# Nanobody mutations at a helical site on a SocA family protein

The target was a SocA family protein from Sulfobacillus harzensis, possibly a single domain of it. Its site was mostly helical, with hydrophobic side chains flanked by acidic ones, and extended to the C-terminal tail. All structures and outcomes here came from computational prediction, not measurement, and real binding may differ.

Target sequence: MEAIRVIDWRDVARYFIAVANATGDLMTNLRLQKLVYYAQAWHLALYDQPLMAGTFKAWVHGPVLPELYQQFKMYGSSPIREERYSDDWLTEFQESVHPDTIELLDDVAETYMGFTAFELERMTHREAPWLEAREGLSPDAHRPIREETMKTYYRQLLNDSHDTH

Starting nanobody sequence: QVQLVESGGGLVQAGGSLRLSCAASESVFEKNSMGWFRQAPGPEREFVATIGRHGRLTYYRNSVKGRFTISRDNAKNTVYLQMNNMKPEDTAVYYCAALRPLSHVVLDEVDYWGQGTQVTVSS

Predicted complex (target, then binder):
Amino acid sequence: MEAIRVIDWRDVARYFIAVANATGDLMTNLRLQKLVYYAQAWHLALYDQPLMAGTFKAWVHGPVLPELYQQFKMYGSSPIREERYSDDWLTEFQESVHPDTIELLDDVAETYMGFTAFELERMTHREAPWLEAREGLSPDAHRPIREETMKTYYRQLLNDSHDTH
Amino acid sequence: QVQLVESGGGLVQAGGSLRLSCAASESVFEKNSMGWFRQAPGPEREFVATIGRHGRLTYYRNSVKGRFTISRDNAKNTVYLQMNNMKPEDTAVYYCAALRPLSHVVLDEVDYWGQGTQVTVSS
């Protein structure tokens, strides 16, 4: 099995777009930002390595990868219409990437794609990585979200997990 | 009908070793991460370890890291928990689970539970 490699943030975004297209879900730029953020965050927690290069910033509406935001900003708040990222693209992508990376992306999708962009924003607002980066920050300012904080916070969620059954 | 069947529980002295097994149907095993939880006296089952569908993504509760090893055998549709250097605080009913770790943590979801097997560590 090959070592897990950093992958292009464009392909991570295309993964979520392809899943949304395959399930008839509507994907917006803001929602995509949160999904890509959670993929990076959980990859850091589980593998102690970033999934993709780039720095997430603590925008007032939650974590954002600015390069990804620019890629899709022409859609505004409207659904992203990138129909070429479909089941066929998803199959090719899954064959080109480490199986453990696909397993992580699938778990992120199954866990978080049931939430709206607003719900995801609220979730990130209660979590240490965004809160730390926003401490003392004016609404117009942006600060990088520390990868060490992402790693430790989400790893601690697993370590503290339980079920009331 | 889905069943997870644990075996291998029992009494062990502190410092000893024990191996738990959990058999699952092929469909459950192929579709899920597998995990172990444990419940000492009290209201909650605590996370112990998980292993991904491909057998390489593993995660452990900090207190068992380095002492416990989770593994899976796809040919036998069985997940194992090898417990070494056991301590009295490891005493609990151990449950096999089929789940997605993130969905469990975020959505409080577990797809299937086993019946549990008692593990007792004597001092």
């Amino acid at each position: 099995m090959e070592a897990i490699r950093v992958i292009d943030w464009r392909d991570v975004a295309r993964y979520f777009i392809a899943v949304a297209n395959a399930t008839g879900d509507l994907m917006t730029n803001l929602r995509l930002q949160k999904l890509v953020y959670y993929a990076q965050a959980w990859h850091l927690a589980l593998y102690d390595q970033p999934l993709m290069a780039g720095t997430f910033k603590a925008w007032v509406h939650g974590p954002v990868l600015p390069e990804l935001y620019q890629q899709f900003k022409m859609y505004g708040s409207s659904p992203i219409r990138e129909e070429r990222y479909s089941d066929d693209w998803l199959t090719e992508f899954q064959e080109s990437v480490h199986p453990d990376t696909i397993e992580l992306l699938d778990d992120v999708a199954e866990t978080y794609m049931g939430f709206t962009a607003f719900e995801l924003e609220r979730m990130t607002h209660r979590e240490a990585p965004w809160l730390e980066a926003r401490e003392g920050l004016s609404p117009d300012a942006h600060r990088p979200i520390r990868e060490e904080t992402m790693k430790t916070y989400y790893r601690q969620l697993l370590n503290d997990s339980h079920d009331t059954h | 009908q889905v069943q997870l069947v644990e075996s291998g529980g029992g009494l062990v002295q502190a410092g000893g070793s024990l191996r738990l097994s959990c058999a699952a149907s092929e469909s459950v095993f192929e579709k899920n991460s597998m995990g172990w939880f444990r419940q000492a006296p009290g209201p909650e089952r605590e996370f112990v370890a998980t292993i991904g569908r491909h057998g390489r993504l593993t995660y452990y509760r900090n207190s068992v890291k380095g002492r416990f090893t989770i593994s899976r055998d796809n040919a036998k549709n069985t997940v194992y928990l090898q417990m070494n250097n056991m301590k009295p605080e490891d005493t609990a009913v151990y449950y096999c689970a089929a789940l997605r770790p993130l969905s469990h943590v975020v959505l409080d979801e577990v797809d299937y539970w086993g019946q549990g097997t008692q593990v007792t560590v004597s001092s």

Residues are numbered sequentially along each chain, without an antibody scheme. All mutations were in the binder, and each design was compared with the baseline, the best design up to that point.

## V105I

In CDR3, V105 packed against target L157 and L158. The mutant was a poorer predicted binder and was dropped. Isoleucine also reached target W42, but binder framework residues R45 and F47 lost their backbone hydrogen bonds to the target's tail, which may have outweighed the extra packing.

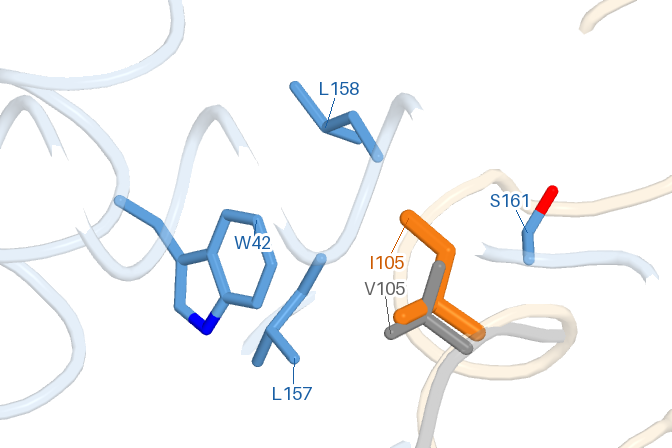
V105I near target W42, L157 and L158, with the old side chain gray, the new one orange and target residues blue. In every panel, a dashed line is a polar contact in that particular model; the text goes by what most predictions agree on, which may be fewer bonds.

## G52T

G52, in CDR2, only grazed target E103. Replacing it brought a large predicted loss. Threonine found no steady partner, the pose shifted, and binder S33 lost its hydrogen bond to target E103. There was probably little room for a side chain here.

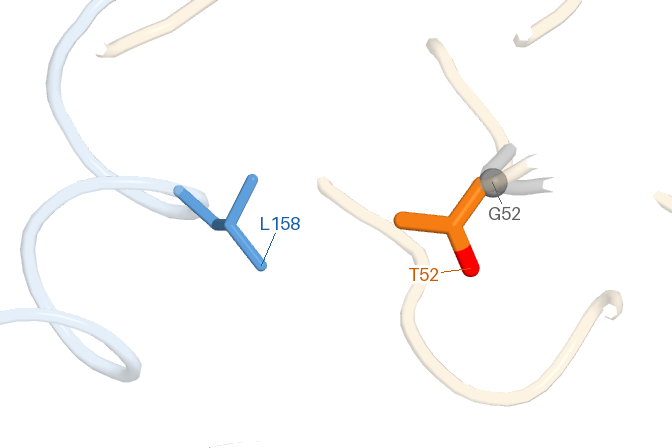
G52T near target L158, with the old binder laid onto the new pose.

## H54T, L99Y, V105I and V106I

H54 in CDR2 rested on target P99. In CDR3, L99 had no steady contact, V105 met target L157 and L158, and V106 met target T111 and Y112. This design outperformed in silico and became the baseline.

T54 hydrogen-bonded to target D100, I105 added target W42, and I106 added target F115, while Y99 still had no steady partner. Fuller hydrophobic packing and the new polar bond may have helped, but no mutation could be credited individually, and V105I alone had been unfavorable.

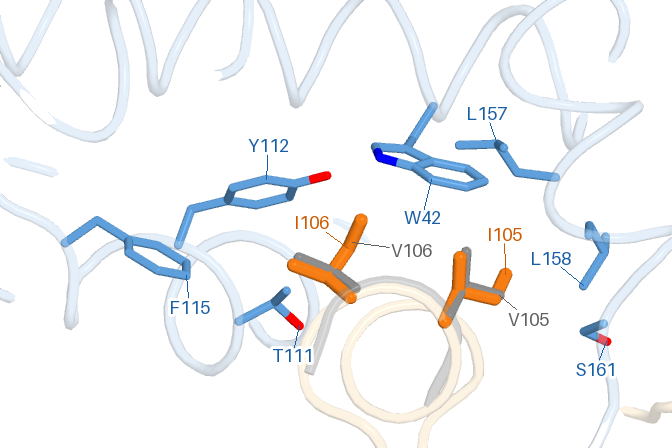
V105I and V106I among target W42, Y112, F115, L157 and L158.

## R53N, S103T, H104Q and I105Y

R53 formed salt bridges with target E103 and D106. S103 and H104 hydrogen-bonded to target T111 and H162, respectively, and I105 lay against target W42, L157 and L158. The combination was a far poorer predicted binder and could not be placed reliably on the target. Lost charge pairing or a crowded tyrosine were possible causes.

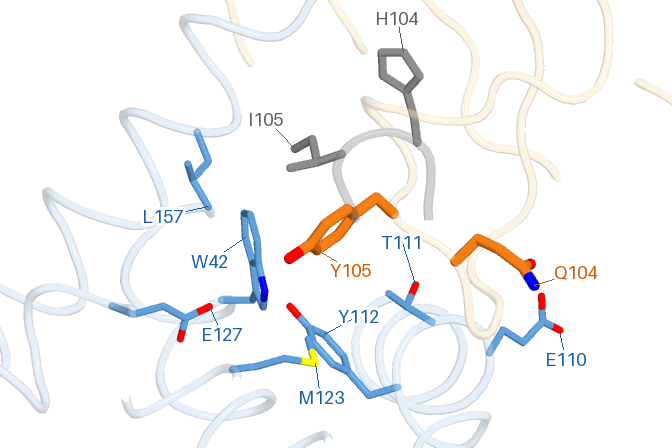
I105Y and H104Q near target W42, Y112 and L157, with the variant laid onto the earlier pose.

## L57E, Y59I, R100Y and L102F

In CDR2, L57 packed on target L46 and Y47, and Y59 on target R155, L158 and N159. In CDR3, R100 paired with target E110, and L102 sat among target W42, D107, V108 and T111. Together the mutations were predicted to be very harmful.

E57 barely reached the old partners, I59 moved to target H162, Y100 lost the salt bridge, and F102 added target L46 and L104. A carboxylate beside a hydrophobic patch was one plausible cost among several.

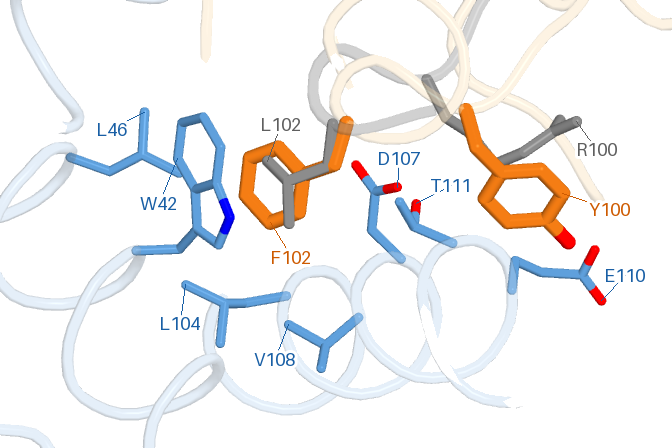
L102F and R100Y beside target W42, L46, D107 and E110.

## G52T on the updated baseline

G52 still made only faint contact with target E103. With threonine there, the design underperformed in silico. T52 brushed target L46, the pose shifted, and binder S33 and the R53 backbone lost their hydrogen bonds to target E103, again suggesting a shortage of space.

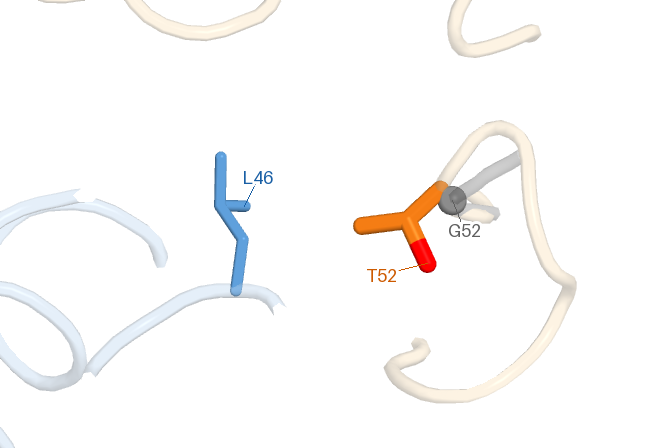
G52T near target L46, with the old binder laid onto the new pose.

## L57V

L57 lay against target L46 and Y47. A large predicted loss followed its shortening to valine. V57 kept both partners, but binder S33 and R53 lost hydrogen bonds to target E103. The β-branched side chain may have altered how CDR2 sat, though its own contacts did not explain the size of the loss.

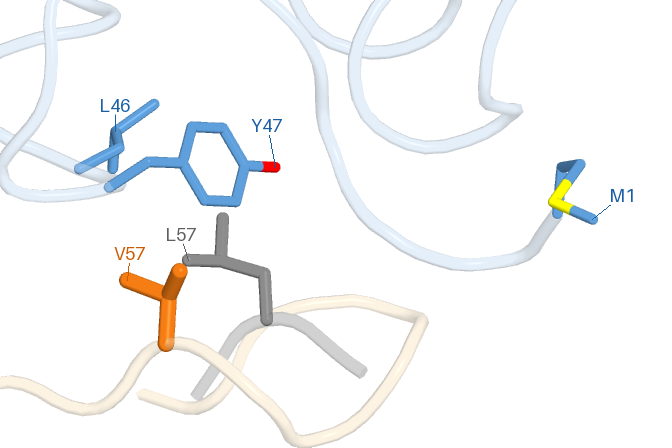
L57V beside target L46 and Y47.

## R56T

R56, in CDR2, contacted target E2 and H98 and formed a salt bridge with target D100. The mutation was predicted to be harmless but offered no advantage, so it was not kept. T56 packed only on target M1, suggesting that the arginine's many contacts had contributed little overall.

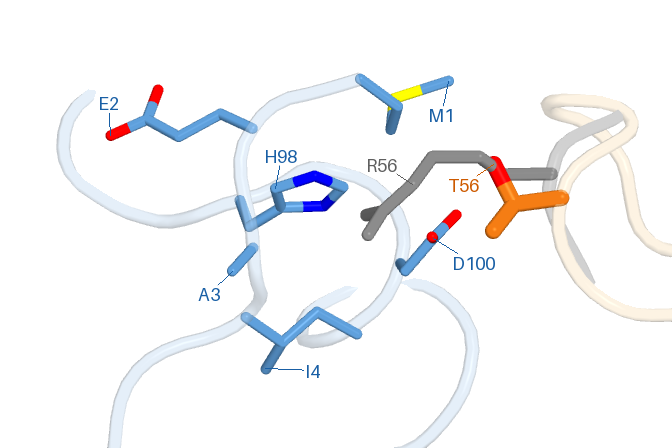
R56T near target M1, E2, H98 and D100.

## L102F

L102 packed among target W42, D107, V108 and T111, and its backbone hydrogen-bonded to D107. Phenylalanine alone made a much poorer predicted binder. It reached target L46 but lost V108 and the backbone bond, and binder R53 lost its salt bridge to target E103. The ring probably fitted this pocket less well than leucine.

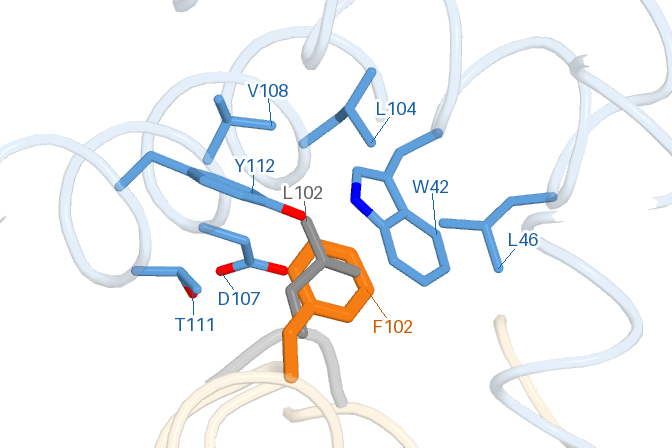
L102F among target W42, L46, D107, V108 and T111.

## R56S and S103A

R56 reached target E2, H98 and D100, while S103 bonded to target T111 through its backbone. The pair gave a predicted gain and was carried forward. S56 hydrogen-bonded to target D100, and A103 kept the backbone bond, which needs no hydroxyl. A short donor may have suited the aspartate better than a flexible arginine, although the two mutations were not separated.

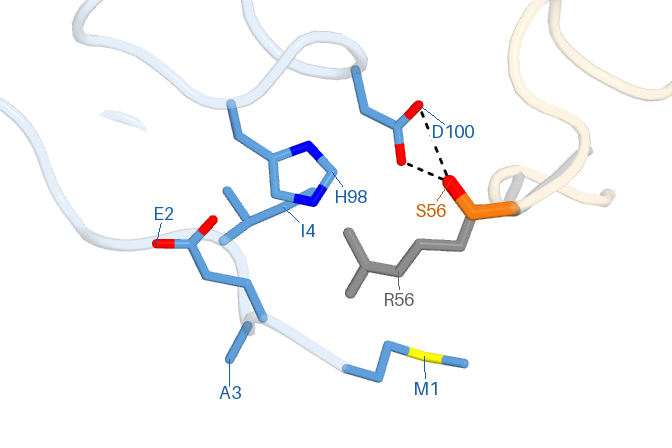
R56S near target E2, H98 and D100.

## L57V and A103L

L57 touched target L46 and Y47, and the A103 backbone bonded to target T111. This design underperformed in silico. V57 kept only Y47, while L103 held its backbone bond and added packing on target E110 and T111. Given its earlier result alone, valine was the likelier cause.

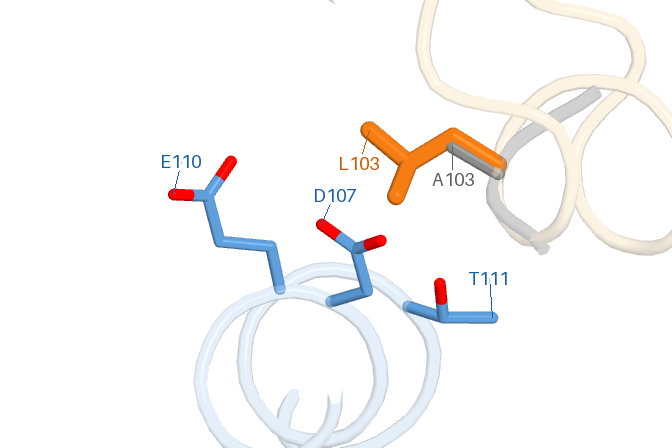
A103L beside target D107, E110 and T111.

## G52N and L102F

G52 lay just within reach of target E103, and L102 occupied the pocket by target W42 and V108. The predicted loss was large. N52 hydrogen-bonded to target E103, but binder S33 lost its own bond to that residue. F102 added target L46 and gave up the backbone bond to target D107. Added bulk had been unfavorable at each position separately, so both may have contributed.

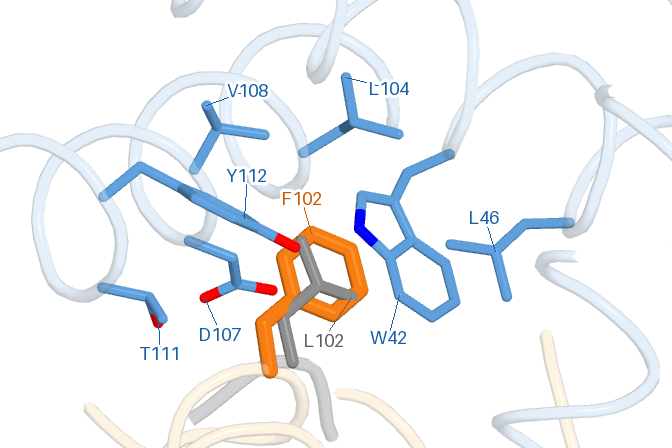
L102F near target W42, L46, D107 and V108.

## A103L

A103 contacted target T111 through a backbone hydrogen bond. Leucine alone was predicted to be neutral, and alanine stayed. L103 packed on target E110 and T111, but both it and binder L102 lost backbone bonds, perhaps cancelling the benefit. This further implicated L57V in the earlier pairing.

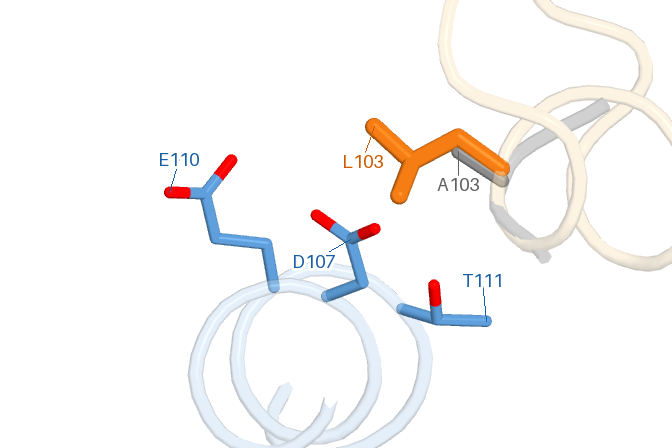
A103L against target D107, E110 and T111.

## R100N

R100 packed on target D107 and E110 and formed a salt bridge with the latter. The mutant was a better predicted binder and became the baseline.

N100 hydrogen-bonded to target E110, T111 and the D107 backbone. The pose shifted: binder T54 gained a bond to target E103 as binder S33 lost one, and binder F47 packed on target H162 in place of E44. A compact amide, able to donate and accept hydrogen bonds, may have anchored CDR3 more closely than the long arginine.

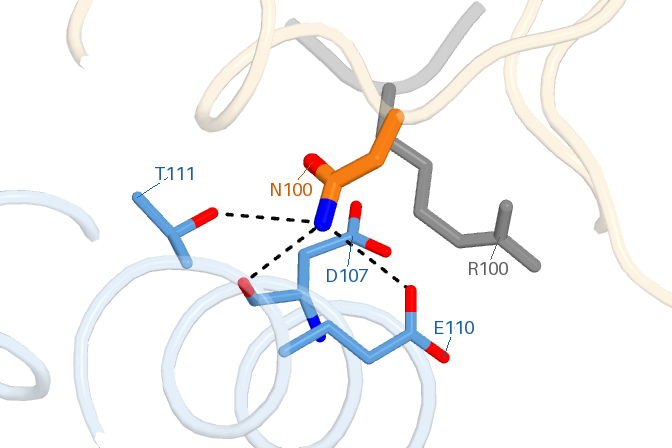
R100N beside target D107, E110 and T111.

## Y59F and I105W

Y59 now packed on target L46, L158 and H162, and I105 on target W42, L157 and L158. These mutations were predicted to be harmful. F59 lost H162, and W105 kept only W42. Tryptophan may have been too bulky to settle beside the target leucines, though the missing tyrosine hydroxyl could also have mattered.

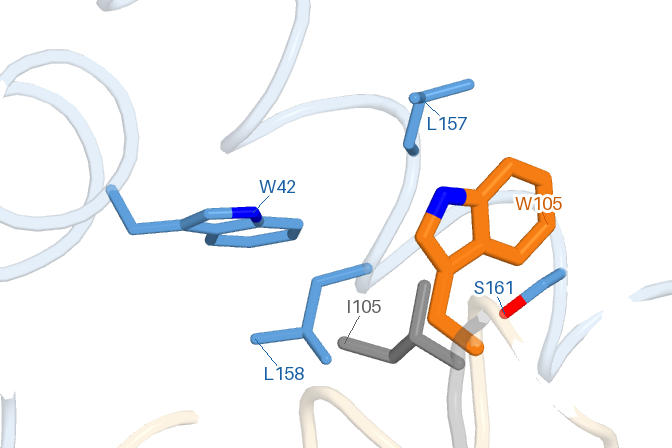
I105W near target W42, L157 and L158.

## L57M and Y59M

L57 covered target L46 and Y47, while Y59 spanned target L46, L158 and H162. The double mutant performed about equally in silico and was not adopted. M57 only brushed Y47, and M59 kept L158 and H162. Flexible methionines may have adapted without disturbing CDR2, and a regained salt bridge between binder R53 and target E103 may have offset the thinner packing.

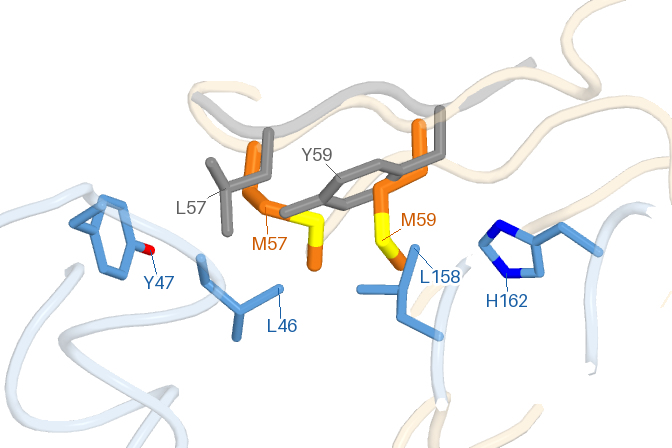
Y59M and L57M near target L46, Y47, L158 and H162.

## L102G

L102 nestled among target W42, D107, V108 and T111. Removing its side chain was predicted to be severely harmful, and no dependable pose emerged. Glycine probably left the pocket empty and loosened CDR3.

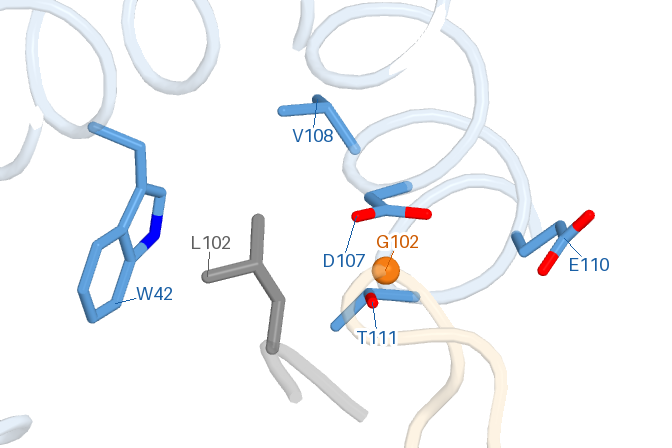
L102G near target W42, V108 and T111, with the variant laid onto the earlier pose.

## Final design and target preferences

The best design carried H54T, R56S, L99Y, R100N, S103A, V105I and V106I. It was a far better predicted binder than the start, with a confidently modelled interface.

Final sequence: QVQLVESGGGLVQAGGSLRLSCAASESVFEKNSMGWFRQAPGPEREFVATIGRTGSLTYYRNSVKGRFTISRDNAKNTVYLQMNNMKPEDTAVYYCAAYNPLAHIILDEVDYWGQGTQVTVSS

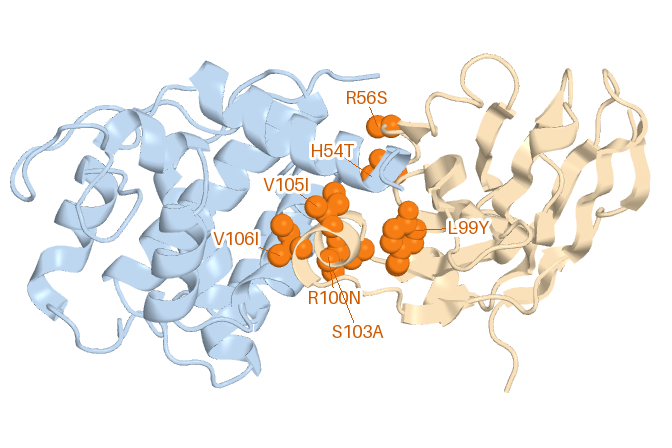
The final complex, with the target pale blue, the binder pale orange and side chains that differ from the start as orange spheres.

The predictions favored an aliphatic CDR3 core. Binder L102 filled the pocket by target W42 and V108, where phenylalanine and glycine both fared badly. Binder I105, I106 and L107 covered target W42, Y112, F115, L157 and L158, although the isoleucines were favored only as part of a combination.

Along the acidic flank, the predictions favored short polar side chains: binder N100 at target D107, E110 and T111, and, with less direct evidence, binder T54 and S56 at target D100. Arginine was dispensable at binder positions 56 and 100, while R53 remained paired with target D106 and was never mutated alone. Binder L57 and Y59 covered target L46, Y47 and L158, and methionines were tolerated in their place. Binder position 103 accepted alanine or leucine.

The predictions argued for keeping glycine at binder position 52 and leucine at 102, and for avoiding valine at 57. On evidence from combined mutations only, they also disfavored glutamate at 57 and large aromatic rings at 105.